Mutational analysis of an antibody Fv designed against a phenylacetic acid degradation-like protein

The target was a phenylacetic acid degradation-like protein from Actinomycetota.

Target sequence: MLSEPPAATGDGVHILNQLGYRDLVEDDERLVMEMDNRPDLTNVRGALQGGLLATLIDIAAGRLAGRHVGPGQDVTTADMTVHFLAPVVVGPARAEATILRAGRRLIVTSVDVTDVGRDRLAARSTLSFAVLDPR

Starting Fv, numbered sequentially along each chain: VH: EVQLVESGGGLVQPGGSLRLSCAASGFPDNYHWMHWVRQAPGKGLEWVARILPATGSTNYADSVKGRFTISADTSKNTAYLQMNSLRAEDTAVYYCARPGDESPLSVKAYWGQGTLVTVSS VL: DIQMTQSPSSLSASVGDRVTITCRASQDISKSLAWYQQKPGKAPKLLIYSASYLASGVPSRFSGSGSGTDFTLTISSLQPEDFATYYCQQRFSLTPTFGQGTKVEIK

Computed backbone of the complex, before any changes:
């Protein structure tokens, strides 16, 4: 799902690892992860790019959804609706994913994003994941 | 215009319960995290709990986890701290606090006046 | 919990002095640090957030710096209203803990 951050001595990184996200909580009920609001990740107004927020949301939700499938099964994002309520201009962007419904064929999640430096809700989202059978 | 007012403090025996309220007025939305912070007499600040009223998300300090419950009623613009199994070390002035938006890079924090909780036999 | 250690625990200074207070985190907290001022009998007041951003209405003589584990609050020219206790708070974890405080007293 998510790759581990590279070791301190190994500086080659996957693009997703270069986004600088990190985990705070992971259990069956929720997953919390963050992405820094670095200048190289922001738009011209200093806000974290909306597409990168959507990437953070998808990773957090997908990892949580993946904890709710059986052996050999996987998940794939079927849809995502994101409501951007405020810019993330201080950061980090903190995504908290929770399960709304974990069915046999469909898992529905909610992800809320806080701008930690503003202590303010920045985005709300809902995602659904199709459950994929073993290959 | 913007105001936070705590209430519900008082004297309670060890093992007892008490419910604090934080009434908010003058805020345009419920999109900021709202915190309880306590300060024992002559001591420093200790963070207790927080809630995001718009989503219901909560977090607790280890010292109160399992004993305290934070909640919010957005229709009344009020947050609550239900304190159960109180101990002498819970004696403190309890503040509620919430940031507000001045602009994207100009944050201000609002604090109530505090309400005193005394836990003693 | 992430432990925050402030230094010094107290200091004496005169009006006009440059005052420096430090805060050390028990682990890397990036720039997720806030500074507060508290006067006796009053609620705390936010001074600095995200290590270096000045809160609304806070005089420019206050500044913050640092990243990782070591952070500094500086008052460039101490004023009579600045005699207070100062607290740092990490906002990196889901349980944003405070330092123990630094009391700034008149010399």

All structures and binding effects were predicted in silico, and none was measured.

Binding was first evaluated for VH Y31R, which was predicted to hurt it greatly. In CDR-H1, Tyr31 had rested against target Arg120 and Leu121 and formed a backbone hydrogen bond with Leu121. Arginine kept that bond and added one to the backbone of target Leu85, but it brought a positive charge close to Arg120. VH Leu105 also lost contact with target Val89. Charge repulsion probably outweighed the new bond, and the starting design remained the current lead.

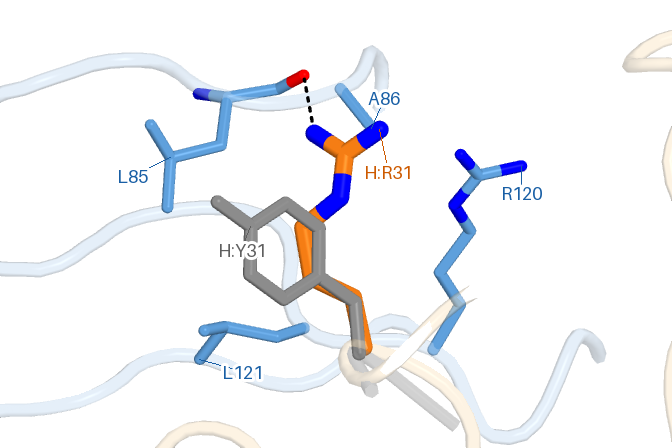
VH Y31R is shown with target Leu85, Arg120 and Leu121, with the old side chain in gray, the new one in orange and target residues in blue. Here and below, any dashes link polar atoms that lie close in one sampled model; the text goes by what most predictions agree on, which may be fewer bonds.

The next candidate carried VL S32Q, and its predicted affinity increased relative to the current lead. Ser32 in CDR-L1 had only grazed target Pro92. Glutamine lay against that proline and hydrogen-bonded to target Glu34 and Arg94, probably because its longer amide can both donate to an acid and accept from a base. Elsewhere, the backbone of VH Ala54 gained a bond to target Arg124, while VL Phe92 lost contact with target Arg22. This candidate became the current lead.

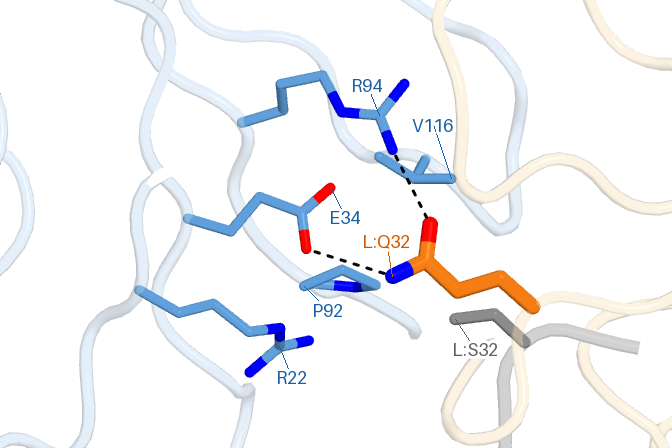
VL S32Q is shown with target Glu34, Pro92 and Arg94.

Computed affinity after VL L94T stood far below that of the current lead. Leu94 in CDR-L3 had made light contact with target Val25, Val32 and Arg94, whereas threonine merely brushed target Arg30. Hydrogen bonds from VH Trp33 to target Thr114 and from VH Ala54 to target Arg124 also disappeared. The leucine's slight contacts hardly explained so large a loss, suggesting that it also helped to seat the Fv. Leucine was retained.

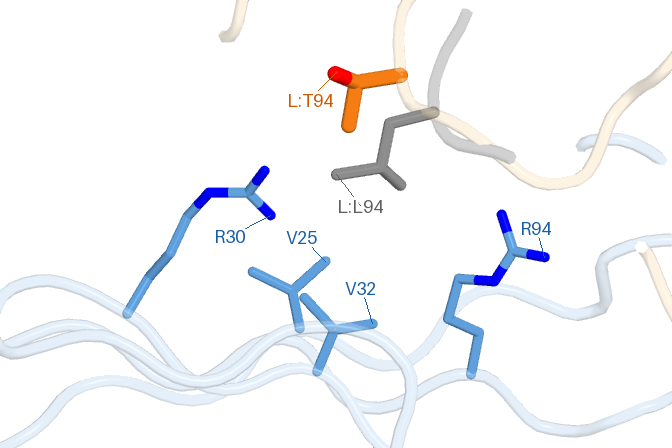
VL L94T is shown with target Val25, Arg30, Val32 and Arg94.

The combined effect of VH Y31L and VL S30N on predicted binding was favorable. Like the tyrosine it replaced, VH Leu31 contacted target Leu85, Arg120 and Leu121 and kept the backbone bond to Leu121, offering an uncharged, nonpolar surface to the two leucines. In CDR-L1, Ser30 had scarcely reached target Arg22, whereas asparagine lay against it and hydrogen-bonded to both Arg22 and target Asp36. VL Phe92 also regained its contact with Arg22. The new bonds were a plausible source of the gain, but neither mutation was tested alone. Both were carried forward.

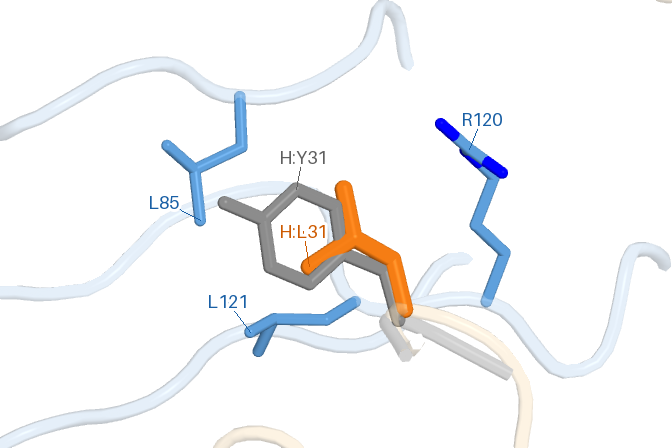
VH Y31L is shown with target Leu85, Arg120 and Leu121.

Binding was evaluated for VL L94Y, which was predicted to weaken it. Leucine sat against target Val32 in the current lead, while tyrosine instead contacted and hydrogen-bonded to target Arg30. VH Trp33 again lost its bond to target Thr114, and VH Thr55 lost contact with target Leu121. Threonine and tyrosine had both traded the valine surface for Arg30, suggesting that an aliphatic side chain fitted this position best. The mutation was dropped.

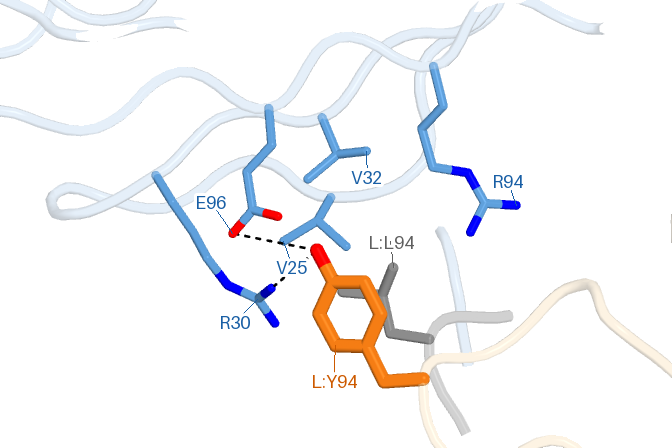
VL L94Y is shown with target Val25, Arg30 and Val32.

With VH L105N, predicted affinity roughly matched that of the current lead. Leu105 in CDR-H3 had rested on Val89 in a target loop, which asparagine only skimmed, while VH Thr55 gained contact with target Asp112. The nonpolar contact at position 105 appeared to contribute little, and the current lead was unchanged.

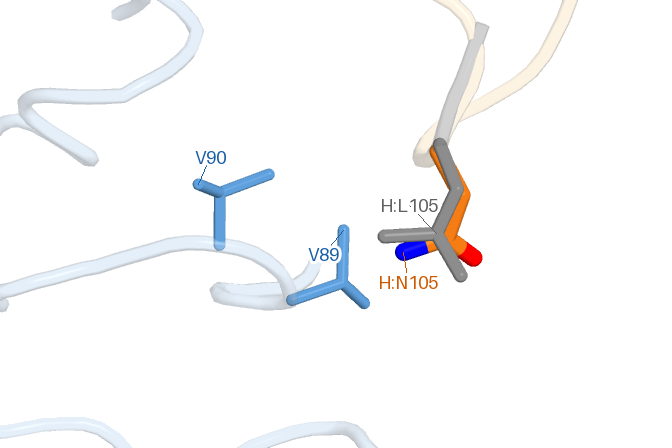
VH L105N is shown with target Val89 and Val90.

Modelled affinity after VH D101E stood about level with that of the current lead. Asp101 in CDR-H3 formed a salt bridge with target Arg118, and glutamate preserved it. The flexible arginine presumably accommodated the longer acid. Aspartate was kept.

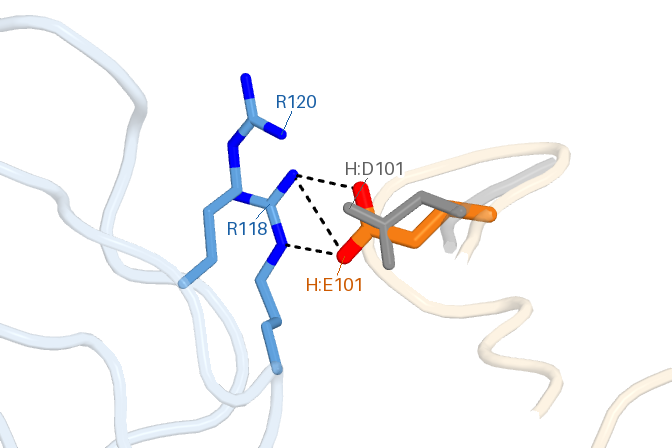
VH D101E is shown with target Arg118 and Arg120.

The predicted effect of VH D101F on binding was strongly detrimental. Phenylalanine could not form the salt bridge with target Arg118 and found no stable contact in its place, and VH Leu105 lost its contact with target Val89. Together with the tolerance of glutamate, this pointed to negative charge as the important property here. The mutation was not adopted.

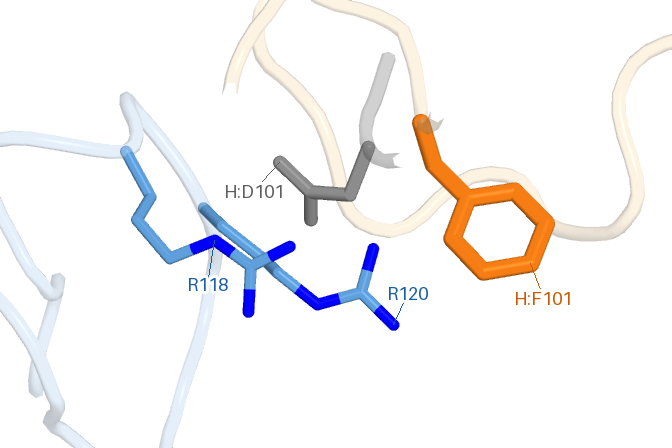
VH D101F is shown with target Arg118 and Arg120.

Binding was evaluated for VL F92R, which neither helped nor hurt it appreciably in the prediction. Phe92 in CDR-L3 had lain against target Arg22, with its backbone hydrogen-bonded to target Arg94. Arginine kept the backbone bond and formed a salt bridge with target Glu34, but placed its charge near Arg22. VL Asn30 also lost its packing against Arg22, and VL Gln32 its bond to Arg94. These gains and losses may have cancelled, and phenylalanine stayed.

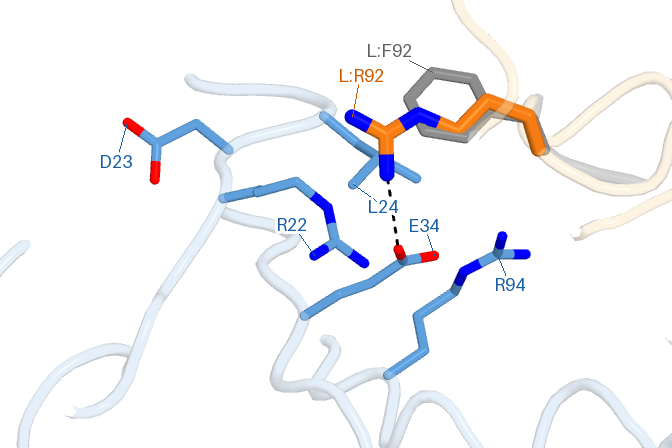
VL F92R is shown with target Arg22, Glu34 and Arg94.

The candidate bearing VH P99N had a higher predicted affinity than the current lead. Pro99 in CDR-H3 had contacted target Asp119 but had no hydrogen-bond donor. Asparagine preserved that contact and added a hydrogen bond to the backbone of target Arg118. The new bond probably outweighed the loss of one between VH His32 and target Arg120, although removing proline may also have relaxed the loop. This candidate became the current lead.

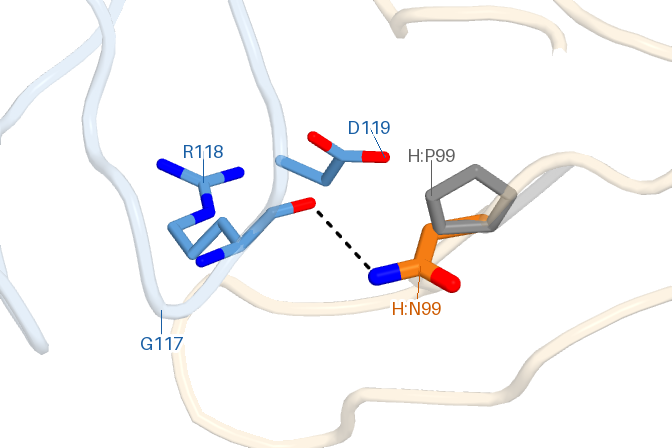
VH P99N is shown with target Arg118 and Asp119.

Predicted affinity after VL Q32R and VL Y49E together stood far below that of the current lead. Arg32 replaced the glutamine's hydrogen bonds with salt bridges to target Glu34 and Asp36, but came close to the like charges of target Arg22 and Arg94. In the framework, Tyr49 had covered target Val90, whereas glutamate only grazed target Gly117. Contacts also shifted in VH, where Asp29 lost its salt bridge with target Arg120 and Asp101 gained one. Repulsion and the lost nonpolar contact may both have contributed, but their effects could not be separated. Neither mutation was kept.

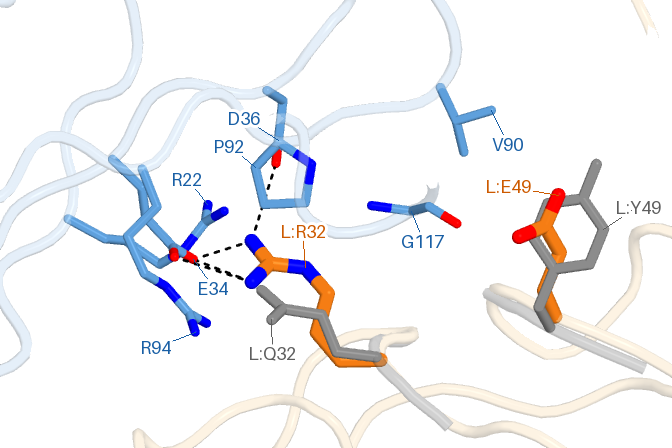
VL Q32R and VL Y49E are shown with target Arg22, Glu34, Asp36, Val90, Arg94 and Gly117.

The effect of VH D101E on predicted binding, now tested alongside VH Asn99, was neutral. Glutamate again reproduced the aspartate's salt bridge with target Arg118, supporting the inference that charge mattered more than length. The current lead was unchanged.

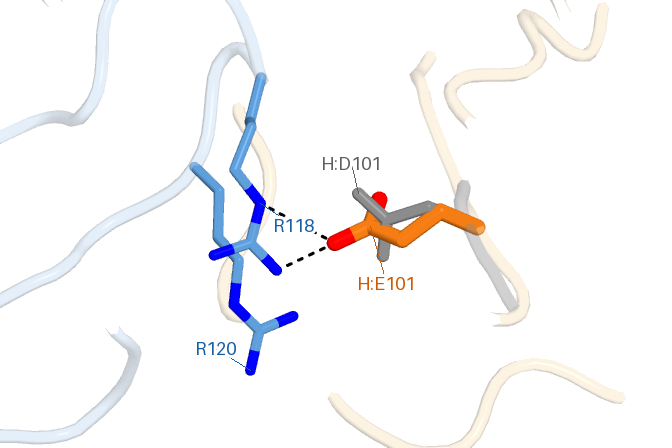
VH D101E is shown with target Arg118 and Arg120.

Binding was evaluated for VH L105V, which was predicted to leave it about the same. The shorter valine made only marginal contact with target Val89, and neighboring VH Pro104 lost its own contact with that residue. As with asparagine, loosening this part of the interface appeared to cost little. Leucine was retained.

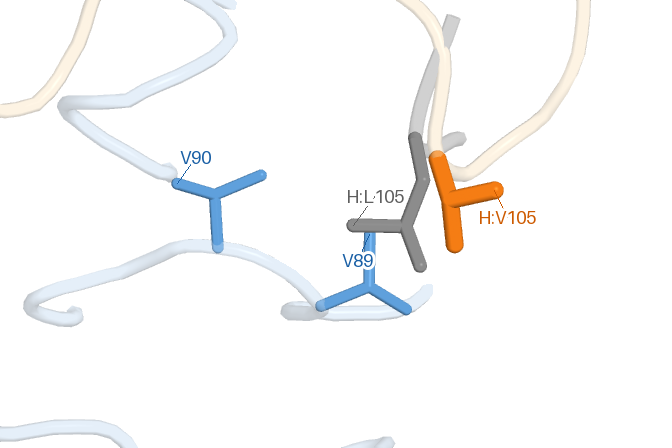
VH L105V is shown with target Val89 and Val90.

A candidate combining VH L105T and VL Y49F roughly matched the current lead in computed affinity. Threonine took over the leucine's contact with target Val89, and phenylalanine covered target Val90 as tyrosine had. The tyrosine hydroxyl therefore seemed dispensable, although the mutations were assessed only as a pair. Neither was carried forward.

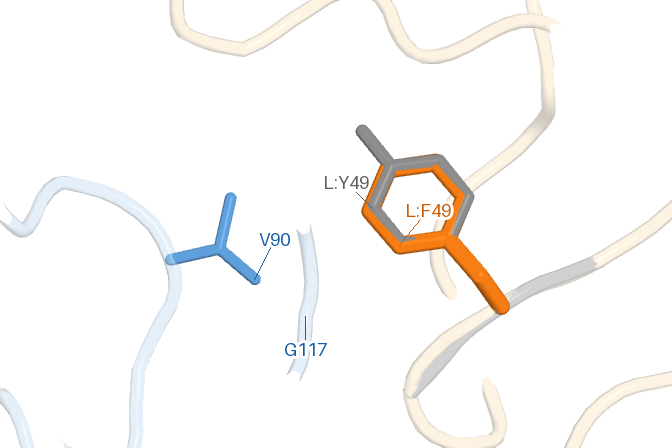
VL Y49F is shown with target Val90 and Gly117.

Predicted affinity after VH W33K stood below that of the current lead. Trp33 in CDR-H1 had hydrogen-bonded to target Thr114, lain against target Asp119 and formed a backbone bond with it. Lysine kept the Asp119 interactions but lost the Thr114 bond, and it formed no salt bridge with the aspartate. VH Asn99 also lost contact with Asp119, while VH His32 regained its bond to target Arg120. The rigid indole probably supplied a shape and a well-placed donor that lysine could not, and tryptophan was kept.

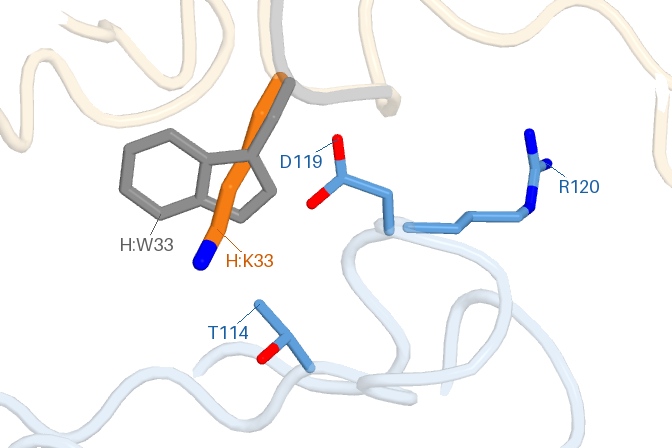
VH W33K is shown with target Thr114, Asp119 and Arg120.

The modelled effect of VL S50I on binding was neutral. Ser50 in CDR-L2 had lightly touched target Val90, Gly91 and Gly117, and isoleucine settled more firmly against Gly117. VL Gln32 gained contact with target Val116, but VL Arg91 lost its backbone bond to target Arg94, which may have offset the added packing. Serine was retained.

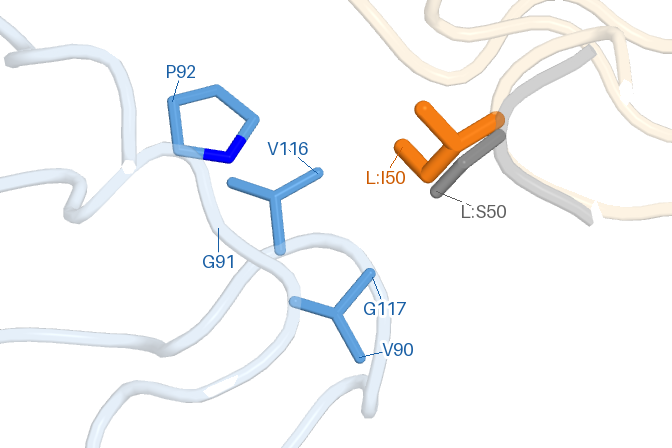
VL S50I is shown with target Val90, Gly91, Val116 and Gly117.

Binding was evaluated for VL R91K, which produced no clear predicted change. This CDR-L3 position hydrogen-bonded to target Arg94 through its backbone, and lysine preserved both that bond and the positive charge, which probably explained the tolerance. The current lead was unchanged.

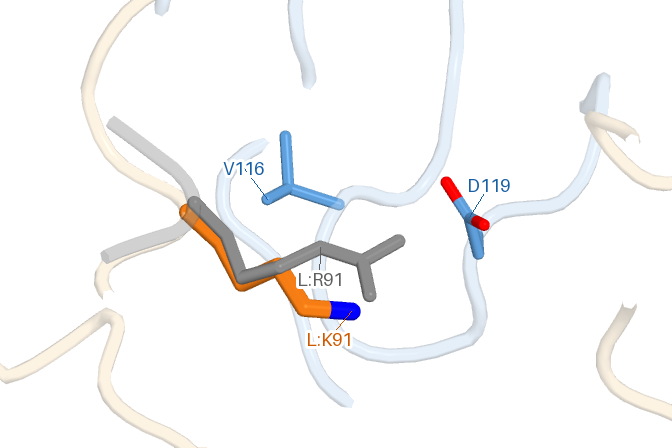
VL R91K is shown with target Val116 and Asp119.

The best design overall carried VH Y31L, VH P99N, VL S30N and VL S32Q. It was predicted to bind far better than the starting Fv, with a confidently modelled interface.

Final sequence: VH: EVQLVESGGGLVQPGGSLRLSCAASGFPDNLHWMHWVRQAPGKGLEWVARILPATGSTNYADSVKGRFTISADTSKNTAYLQMNSLRAEDTAVYYCARNGDESPLSVKAYWGQGTLVTVSS VL: DIQMTQSPSSLSASVGDRVTITCRASQDINKQLAWYQQKPGKAPKLLIYSASYLASGVPSRFSGSGSGTDFTLTISSLQPEDFATYYCQQRFSLTPTFGQGTKVEIK

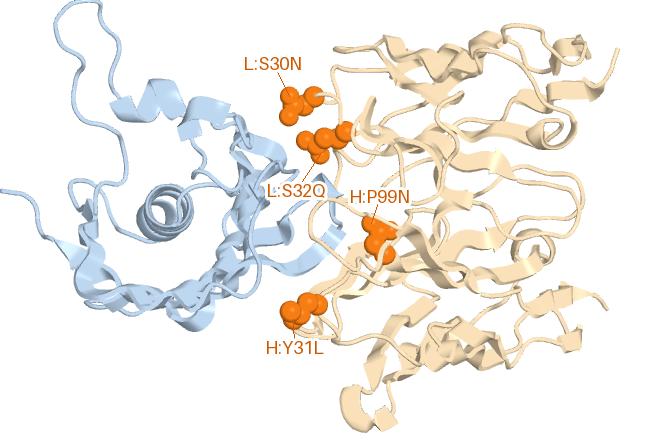
The final complex is shown with the target in pale blue, the Fv in pale orange and the side chains that differ from the start as orange spheres.

Overall, the predictions favored a VH that gripped the target from Arg118 to Leu121. This called for an acid of either length at VH 101 opposite Arg118, an asparagine at VH 99 bonding to the Arg118 backbone, tryptophan at VH 33 against Thr114 and Asp119, and an uncharged, hydrophobic residue at VH 31 beside Leu85 and Leu121. VH Asp29 and His35, which were not varied, added polar contacts with target Arg120 and Asp119, respectively.

In VL, the predictions favored neutral amides at position 32 and probably 30, facing the mixed charges of target Arg22, Glu34, Asp36 and Arg94. They also favored leucine at VL 94 against target Val25 and Val32, and possibly an aromatic ring at VL 49 over target Val90. VH 105 and VL 50, 91 and 92 tolerated the replacements tried. The changes to avoid were removing the acid at VH 101, replacing VH Trp33 with lysine, putting threonine or tyrosine at VL 94, and introducing arginine beside the target's own arginines, which never improved predicted binding even when it formed new salt bridges.